The target is a bacterial 5-hydroxyisourate hydrolase: MSEQTAARLTTHVLDTSLGRPASGIAVTLWRLGHGGGREKVAEAVTNADGRCDAPLMAGETFAVGEYELVFAAGTYFDATGRDLPEPKFLSDVVIRFGIADKTHYHVPLLISPFGYSTYRGS

The starting design is an 86-residue minibinder: SQNYNFDSLTTEDLQHMLIHNRKEVISFLESKRIAGEKPTERERKMIRETLDVMYHYAKEIIKREGKLSQRIIDLIKELIKKLRQQ

Modelled complex:
């Protein structure tokens, strides 16, 4: 199987308020269960490029299903020395999404203290 | 003045970040207009900072590409028009 067809889940976090990758943001991947529960699949902290050093899922761990990515944005904002109201407008950012095929899924996050965007990237 | 280091960002990343910041400013201003409210000093500071970093995204794109795409130019023109209406 070529690397281009390998199923994996990746993310890339960019801080649009500072114009740079969001380094040091905690990311947790959850798989949603039928009974309303969720199972932690992976956790990582973004590196200097705003990426995870390894895919959040790949190989034998990659599975079709419903998922949530949870980004600890509030803790990240605190670490950057911002003067923000408490409670923050954004603390955790949660992206619920589905994986329907065994292919590459890239789920980026553009974030500032007062807004975020996501999309299915490549 | 702000010092930005865009070396780890692609031109596509910069375009997405520019578009995001534009939407954030427009959405905020529209919300204030609908509510009949003026931005606070803290909110005006946030808008200025958002616009400043957008300016630097555009400068870097021009540095790399020689120009902004027509799409980005049109989006910026619309933003300027909205800012003049406040």
């Amino acid at each position: 199987m070529s690397e281009q067809t390998a199923a994996r889940l990746t993310t890339h976090v960019l801080d649009t308020s500072l114009g740079r990758p969001a380094s040091g943001i905690a990311v947790t991947l959850w798989r949603l269960g039928h009974g309303g529960g969720r199972e932690k699949v992976a956790e990582a902290v973004t590196n200097a490029d705003g990426r995870c050093d390894a895919p959040l899922m790949a190989g034998e761990t990659f599975a079709v299903g419903e998922y949530e990515l949870v980004f600890a944005a509030g803790t990240y904002f605190d670490a950057t020395g911002r003067d923000l109201p408490e409670p923050k407008f954004l603390s955790d950012v949660v992206i619920r999404f589905g994986i329907a095929d065994k292919t590459h899924y890239h789920v980026p996050l553009l974030i500032s203290p007062f807004g975020y965007s996501t999309y299915r990237g490549s | 003045s702000q010092n930005y280091n865009f070396d780890s960002l692609t031109t596509e990343d910069l375009q997405h970040m520019l578009i995001h910041n534009r939407k954030e400013v427009i959405s905020f201003l529209e919300s204030k207009r609908i509510a009949g409210e003026k931005p606070t000093e803290r909110e005006r500071k946030m808008i200025r900072e958002t616009l400043d970093v957008m300016y630097h995204y555009a400068k870097e794109i021009i540095k790399r590409e020689g120009k902004l795409s027509q799409r980005i130019i049109d989006l910026i023109k619309e933003l300027i028009k909205k800012l003049r209406q406040q």

The site includes the target's Leu14 to Pro21, where two strands are joined by the loop Thr16, Ser17 and Leu18, and a neighboring stretch from Leu110 to Tyr119. The binder meets it with an N-terminal loop and two helices. The structures and binding effects described here, however reasonable they seem, are computed rather than measured. Each trial makes one change to the baseline, the best binder design so far.

Q: The binder's His16, on the first helix, rests against target Tyr119. What happens with arginine in place of His16?

A: The calculation favors it, and Arg16 enters the baseline. Arginine also lies against Tyr119. Its longer, charged side chain may suit the aromatic ring, though the contacts alone do not explain the gain.

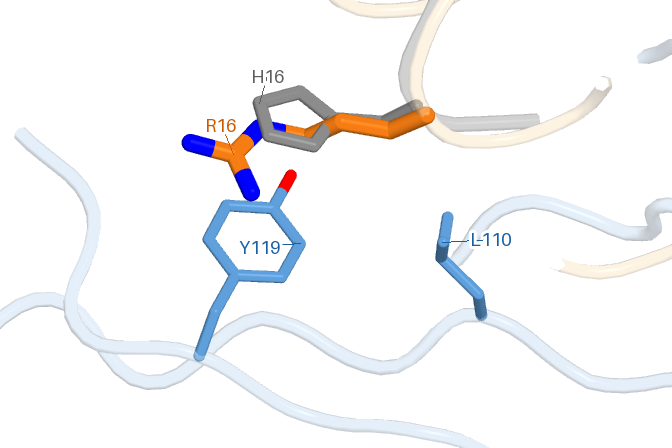
Arginine (orange) in place of His16 (gray), with target Leu110 and Tyr119 in blue. Only one of the repeated predictions is pictured each time, with dashes for its possible hydrogen bonds; the text follows the consensus of the predictions, so the two can differ.

Q: On the second helix, Val53 only grazes target Thr16, Ser17 and Gly19. What about isoleucine in place of Val53?

A: This is a predicted gain, and it is carried forward. Ile53 packs against target Leu18, probably because its extra carbon reaches that nonpolar side chain.

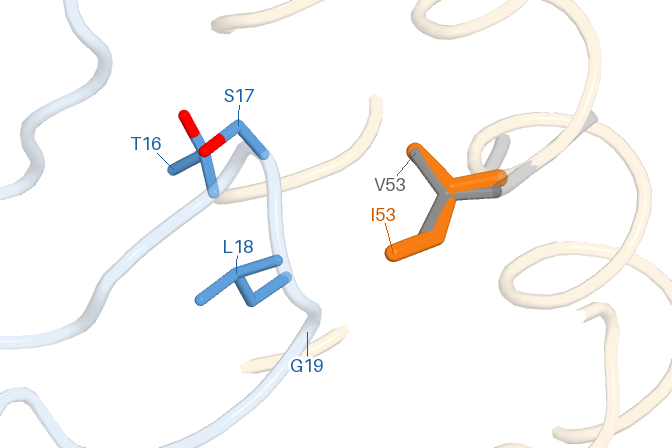
Isoleucine in place of Val53, with target Thr16 through Gly19.

Q: Asp13, on the binder's first helix, touches target Leu14. How does valine in place of Asp13 fare?

A: It is disfavored by the calculation, so Asp13 stays. Valine still touches Leu14, leaving no clear cause in the contacts. Its branched side chain may be less comfortable in a helix.

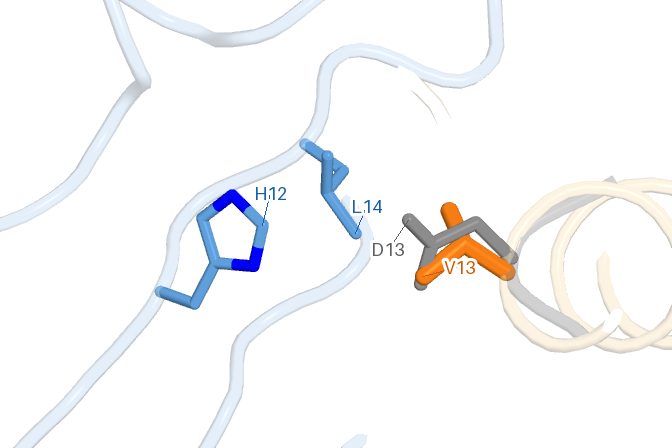
Valine in place of Asp13, near target His12 and Leu14.

Q: From the second helix, Tyr57 hydrogen bonds to the backbone of target Thr16 and covers Gly19. What does arginine in place of Tyr57 do?

A: It brings a predicted loss. Arginine keeps the Gly19 contact but bonds to the backbone of target Leu18 and Gly19 instead. The binder's loop gains contacts with target Arg20, Ser23 and Ala48, while its Phe6 leaves Gly19. The original aromatic arrangement seems to be worth more.

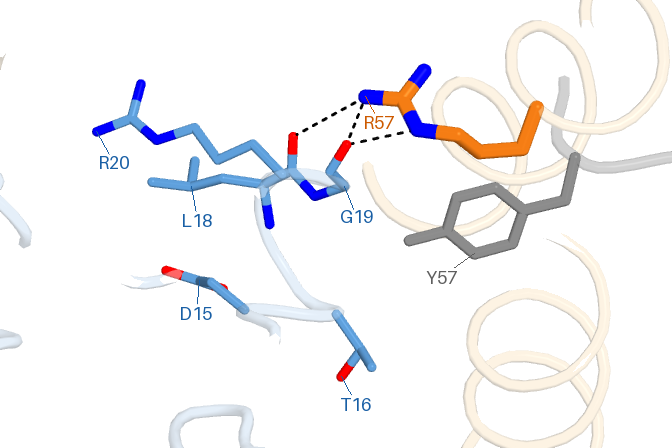
Arginine in place of Tyr57, with target Thr16, Leu18 and Gly19.

Q: Glu24, on the first helix, hydrogen bonds to target Ser112 and the backbone of Gly115. Suppose we put alanine in place of Glu24?

A: The calculation disfavors it. Alanine makes no lasting target contact, and added packing of binder Asn21 against target Thr16 apparently cannot replace the carboxylate's bonds.

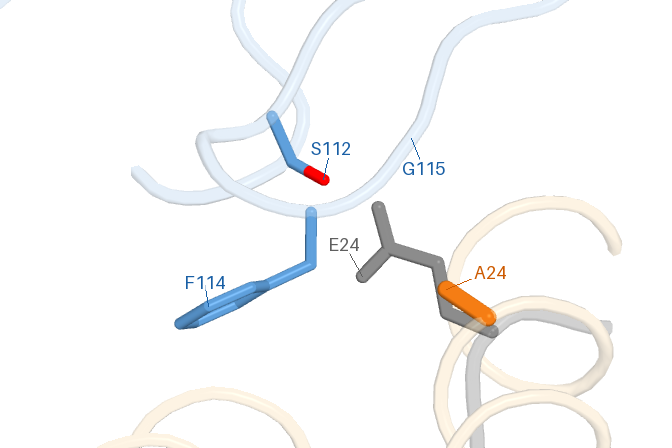
Alanine in place of Glu24, with target Ser112, Phe114 and Gly115.

Q: Met17, also on the first helix, lies across target Leu14, Thr16 and Gly19. What follows from asparagine in place of Met17?

A: A large predicted loss follows. No reliable bound arrangement emerges, so new contacts cannot be read. A short polar amide is probably a poor substitute for a long nonpolar chain.

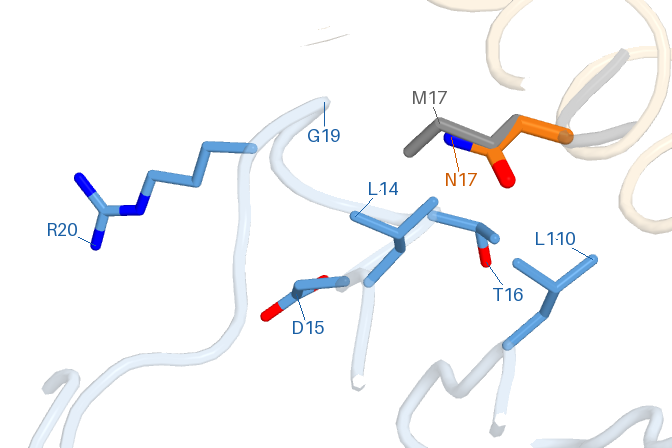
Asparagine in place of Met17, overlaid on the earlier pose, with target Leu14, Thr16 and Gly19.

Q: And lysine in place of Met17, facing the same patch?

A: This is strongly disfavored by the calculation. The binder sits differently, and Lys17 has no stable target contact. Length alone seems insufficient, perhaps because burying a charge is costly.

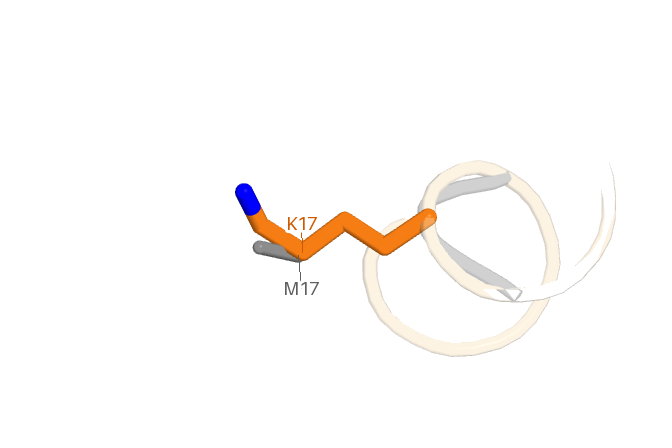
Lysine in place of Met17, with the old binder overlaid on the new pose.

Q: In the binder's loop, Phe6 lies on target Gly19. What comes of tyrosine in place of Phe6?

A: The predicted loss is large. Tyrosine only brushes Gly19, although binder Asn21 gains packing against target Thr16. The added hydroxyl may keep the ring from settling on the backbone that glycine leaves exposed.

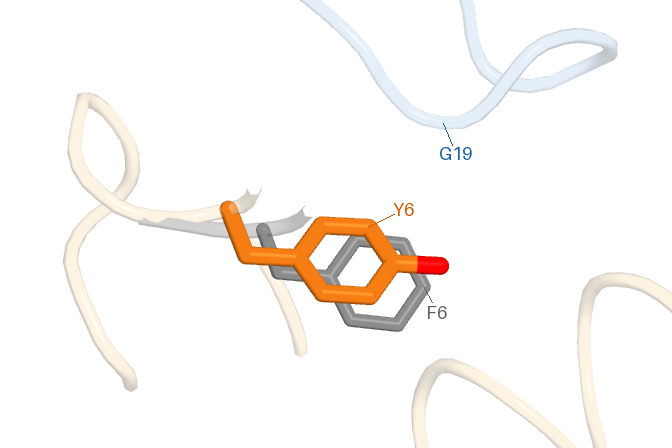
Tyrosine in place of Phe6, beside target Gly19.

Q: Arg42, on the second helix, leans on target Pro85. How about glutamate in place of Arg42?

A: The calculation strongly disfavors it. Glu42 holds no contact with the target, though binder Lys23 gains a hydrogen bond to target Ser117. Lost packing and repulsion from the target's nearby Asp83 are plausible causes.

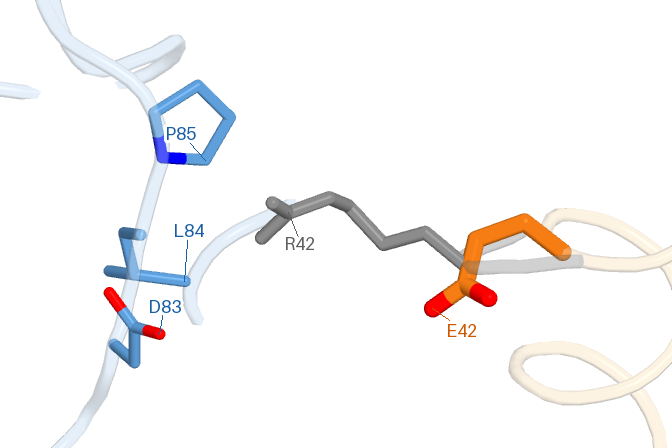
Glutamate in place of Arg42, with target Asp83, Leu84 and Pro85.

Q: The binder's loop also sets Leu9 against target Pro21. What happens with tyrosine in place of Leu9?

A: There is a large predicted loss, and the binder cannot be placed with confidence. The ring may be too bulky for the space leucine occupies.

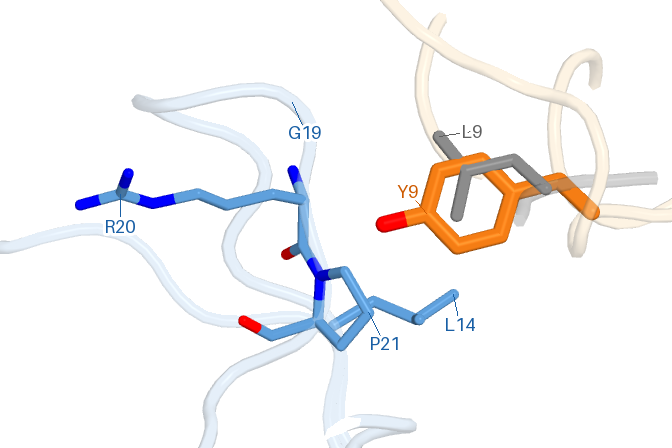
Tyrosine in place of Leu9, with target Leu14, Gly19, Arg20 and Pro21.

Q: The baseline's Arg16 rests on target Tyr119. What does valine in place of Arg16 give?

A: It gives a predicted loss. Valine touches target Leu110 instead, and is probably too short to reach the tyrosine.

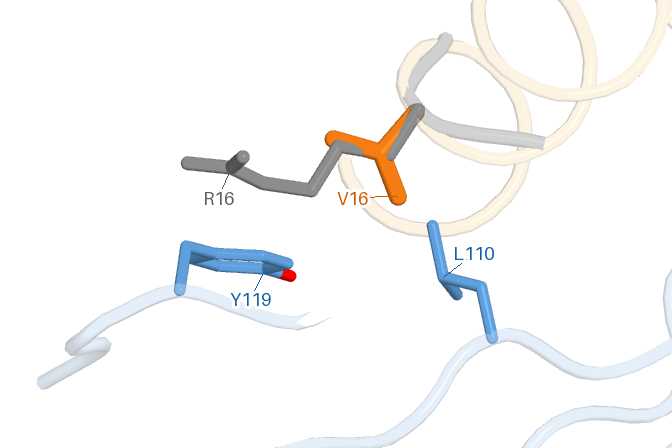
Valine in place of Arg16, with target Leu110 and Tyr119.

Q: What about methionine in place of Arg16, beside that same Tyr119?

A: The calculation disfavors this too, and Arg16 stays. Methionine does reach Tyr119, which suggests that arginine offers more than reach, possibly an attraction between its positive charge and the ring.

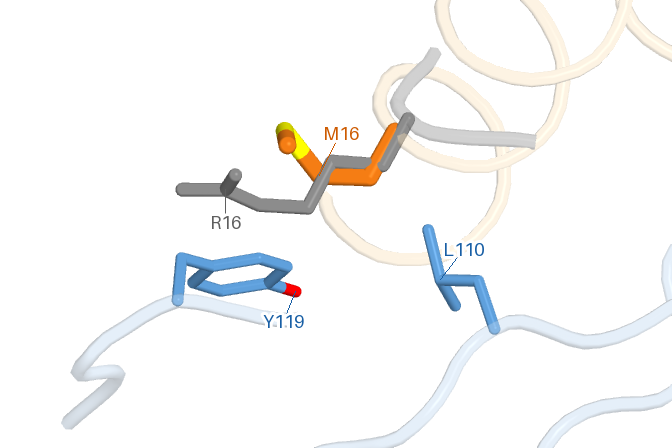
Methionine in place of Arg16, with target Leu110 and Tyr119.

Q: Asn21, on the first helix, hydrogen bonds to the backbone and side chain of target Thr16. How does serine in place of Asn21 fare?

A: The prediction is essentially unchanged, and the baseline keeps Asn21. Serine hardly reaches Thr16, so those bonds may add little overall, perhaps because they only replace bonds to water.

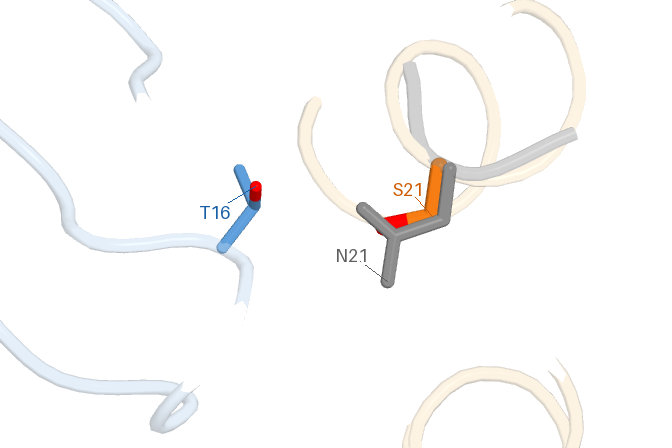
Serine in place of Asn21, beside target Thr16.

Q: Binder Met17 still spans target Leu14, Thr16 and Gly19. Suppose we put threonine in place of Met17?

A: The result is a large predicted loss. Threonine keeps only Thr16, while binder Asn21 and Ile53 gain packing on target Thr16 and Gly19, respectively. Taken with asparagine and lysine, this suggests the position needs both length and nonpolar character.

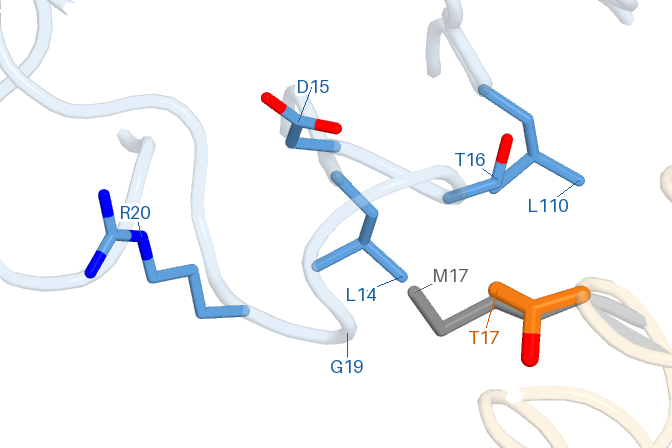
Threonine in place of Met17, with target Leu14, Thr16 and Gly19.

Q: The baseline's Ile53 touches target Leu18. What does its isomer do, with leucine in place of Ile53?

A: Leucine is disfavored by the calculation. It touches target Ser17 as well as Leu18, but binder Asn21 loses a hydrogen bond to target Thr16. Since serine is tolerated at position 21, side-chain shape may matter more than that bond.

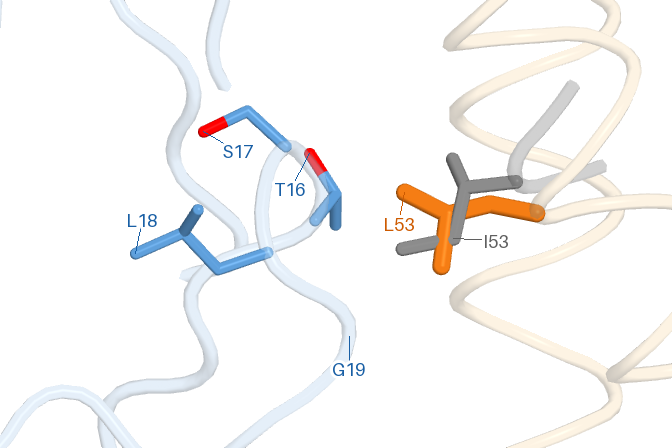
Leucine in place of Ile53, with target Thr16 through Gly19.

Q: Back at the ring covering target Gly19, what comes of histidine in place of Phe6?

A: The calculation strongly disfavors it. Histidine hydrogen bonds to the Gly19 backbone, and binder Ile53 now packs against that glycine. A polar bond apparently cannot stand in for the phenyl ring's packing.

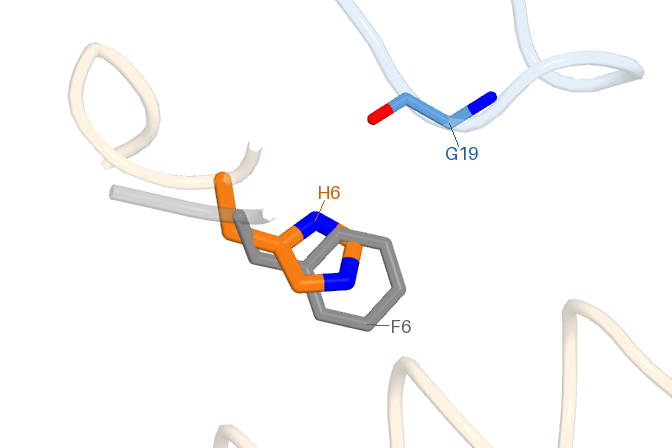
Histidine in place of Phe6, beside target Gly19.

Q: And isoleucine in place of Phe6, over the same glycine?

A: Again the predicted loss is large. Isoleucine merely skims target Gly19, Arg20 and Pro21. The binder's loop picks up contacts with target Arg20, Ser23 and Ala48, while binder Glu24 loses its bond to target Gly115. Alongside tyrosine and histidine, this points to a need for a flat, nonpolar ring.

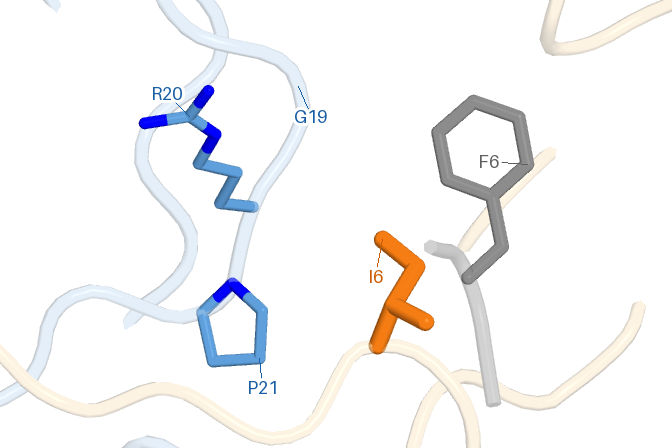
Isoleucine in place of Phe6, the old binder overlaid on the new pose, with target Gly19, Arg20 and Pro21.

Q: Binder Leu9 still meets target Pro21. What does phenylalanine in place of Leu9 do?

A: It is strongly disfavored by the calculation. Yet the ring touches target Leu14, Gly19, Arg20 and Pro21, and binder Ile53 gains contact with Gly19. These contacts do not explain the loss, though, as with tyrosine, a ring may crowd the loop.

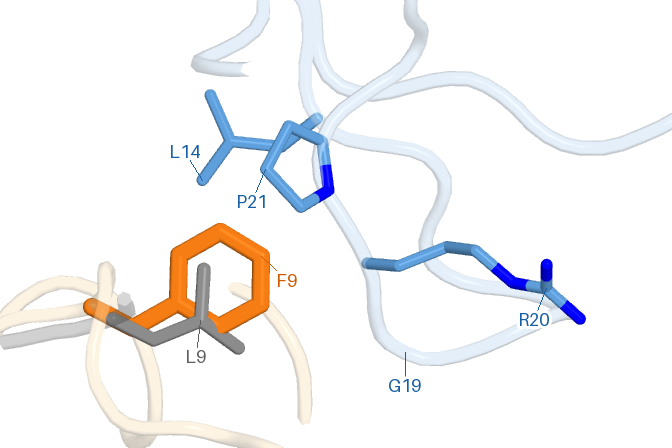
Phenylalanine in place of Leu9, with target Leu14, Gly19, Arg20 and Pro21.

The best design has arginine in place of His16 and isoleucine in place of Val53. It is strongly favored by the calculation over the start, and its interface is modelled with confidence.

Its sequence is: SQNYNFDSLTTEDLQRMLIHNRKEVISFLESKRIAGEKPTERERKMIRETLDIMYHYAKEIIKREGKLSQRIIDLIKELIKKLRQQ

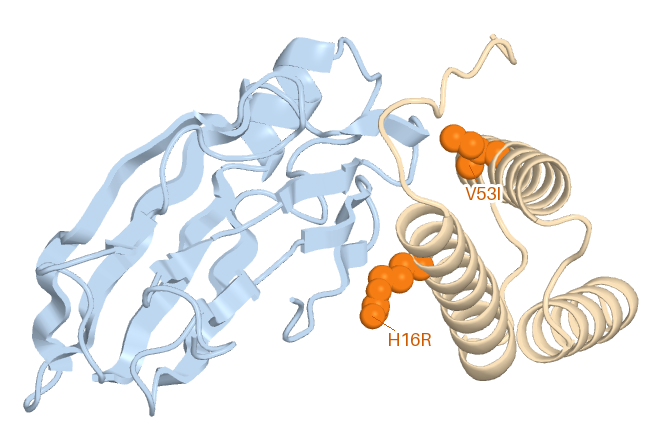
The final complex, with the target pale blue, the binder pale orange, and its Arg16 and Ile53 side chains as orange spheres.

What, then, does this target want? The predictions favor closely fitted nonpolar side chains around its Leu14 to Pro21 stretch: a long methionine at binder position 17, a plain phenyl ring at 6, leucine at 9 and isoleucine at 53. Around these, they favor arginine at 16 against target Tyr119, arginine at 42 by target Pro85, glutamate at 24 bonding to target Ser112 and Gly115, and tyrosine at 57 bonding to the backbone of target Thr16. Aspartate is preferred to valine at 13, while 21 accepts asparagine or serine.

The predictions weigh most heavily against short or charged residues at 17, replacements for the phenyl ring at 6, aromatic rings at 9 and charge reversal at 42. Extra contacts alone do not earn a predicted gain on this surface.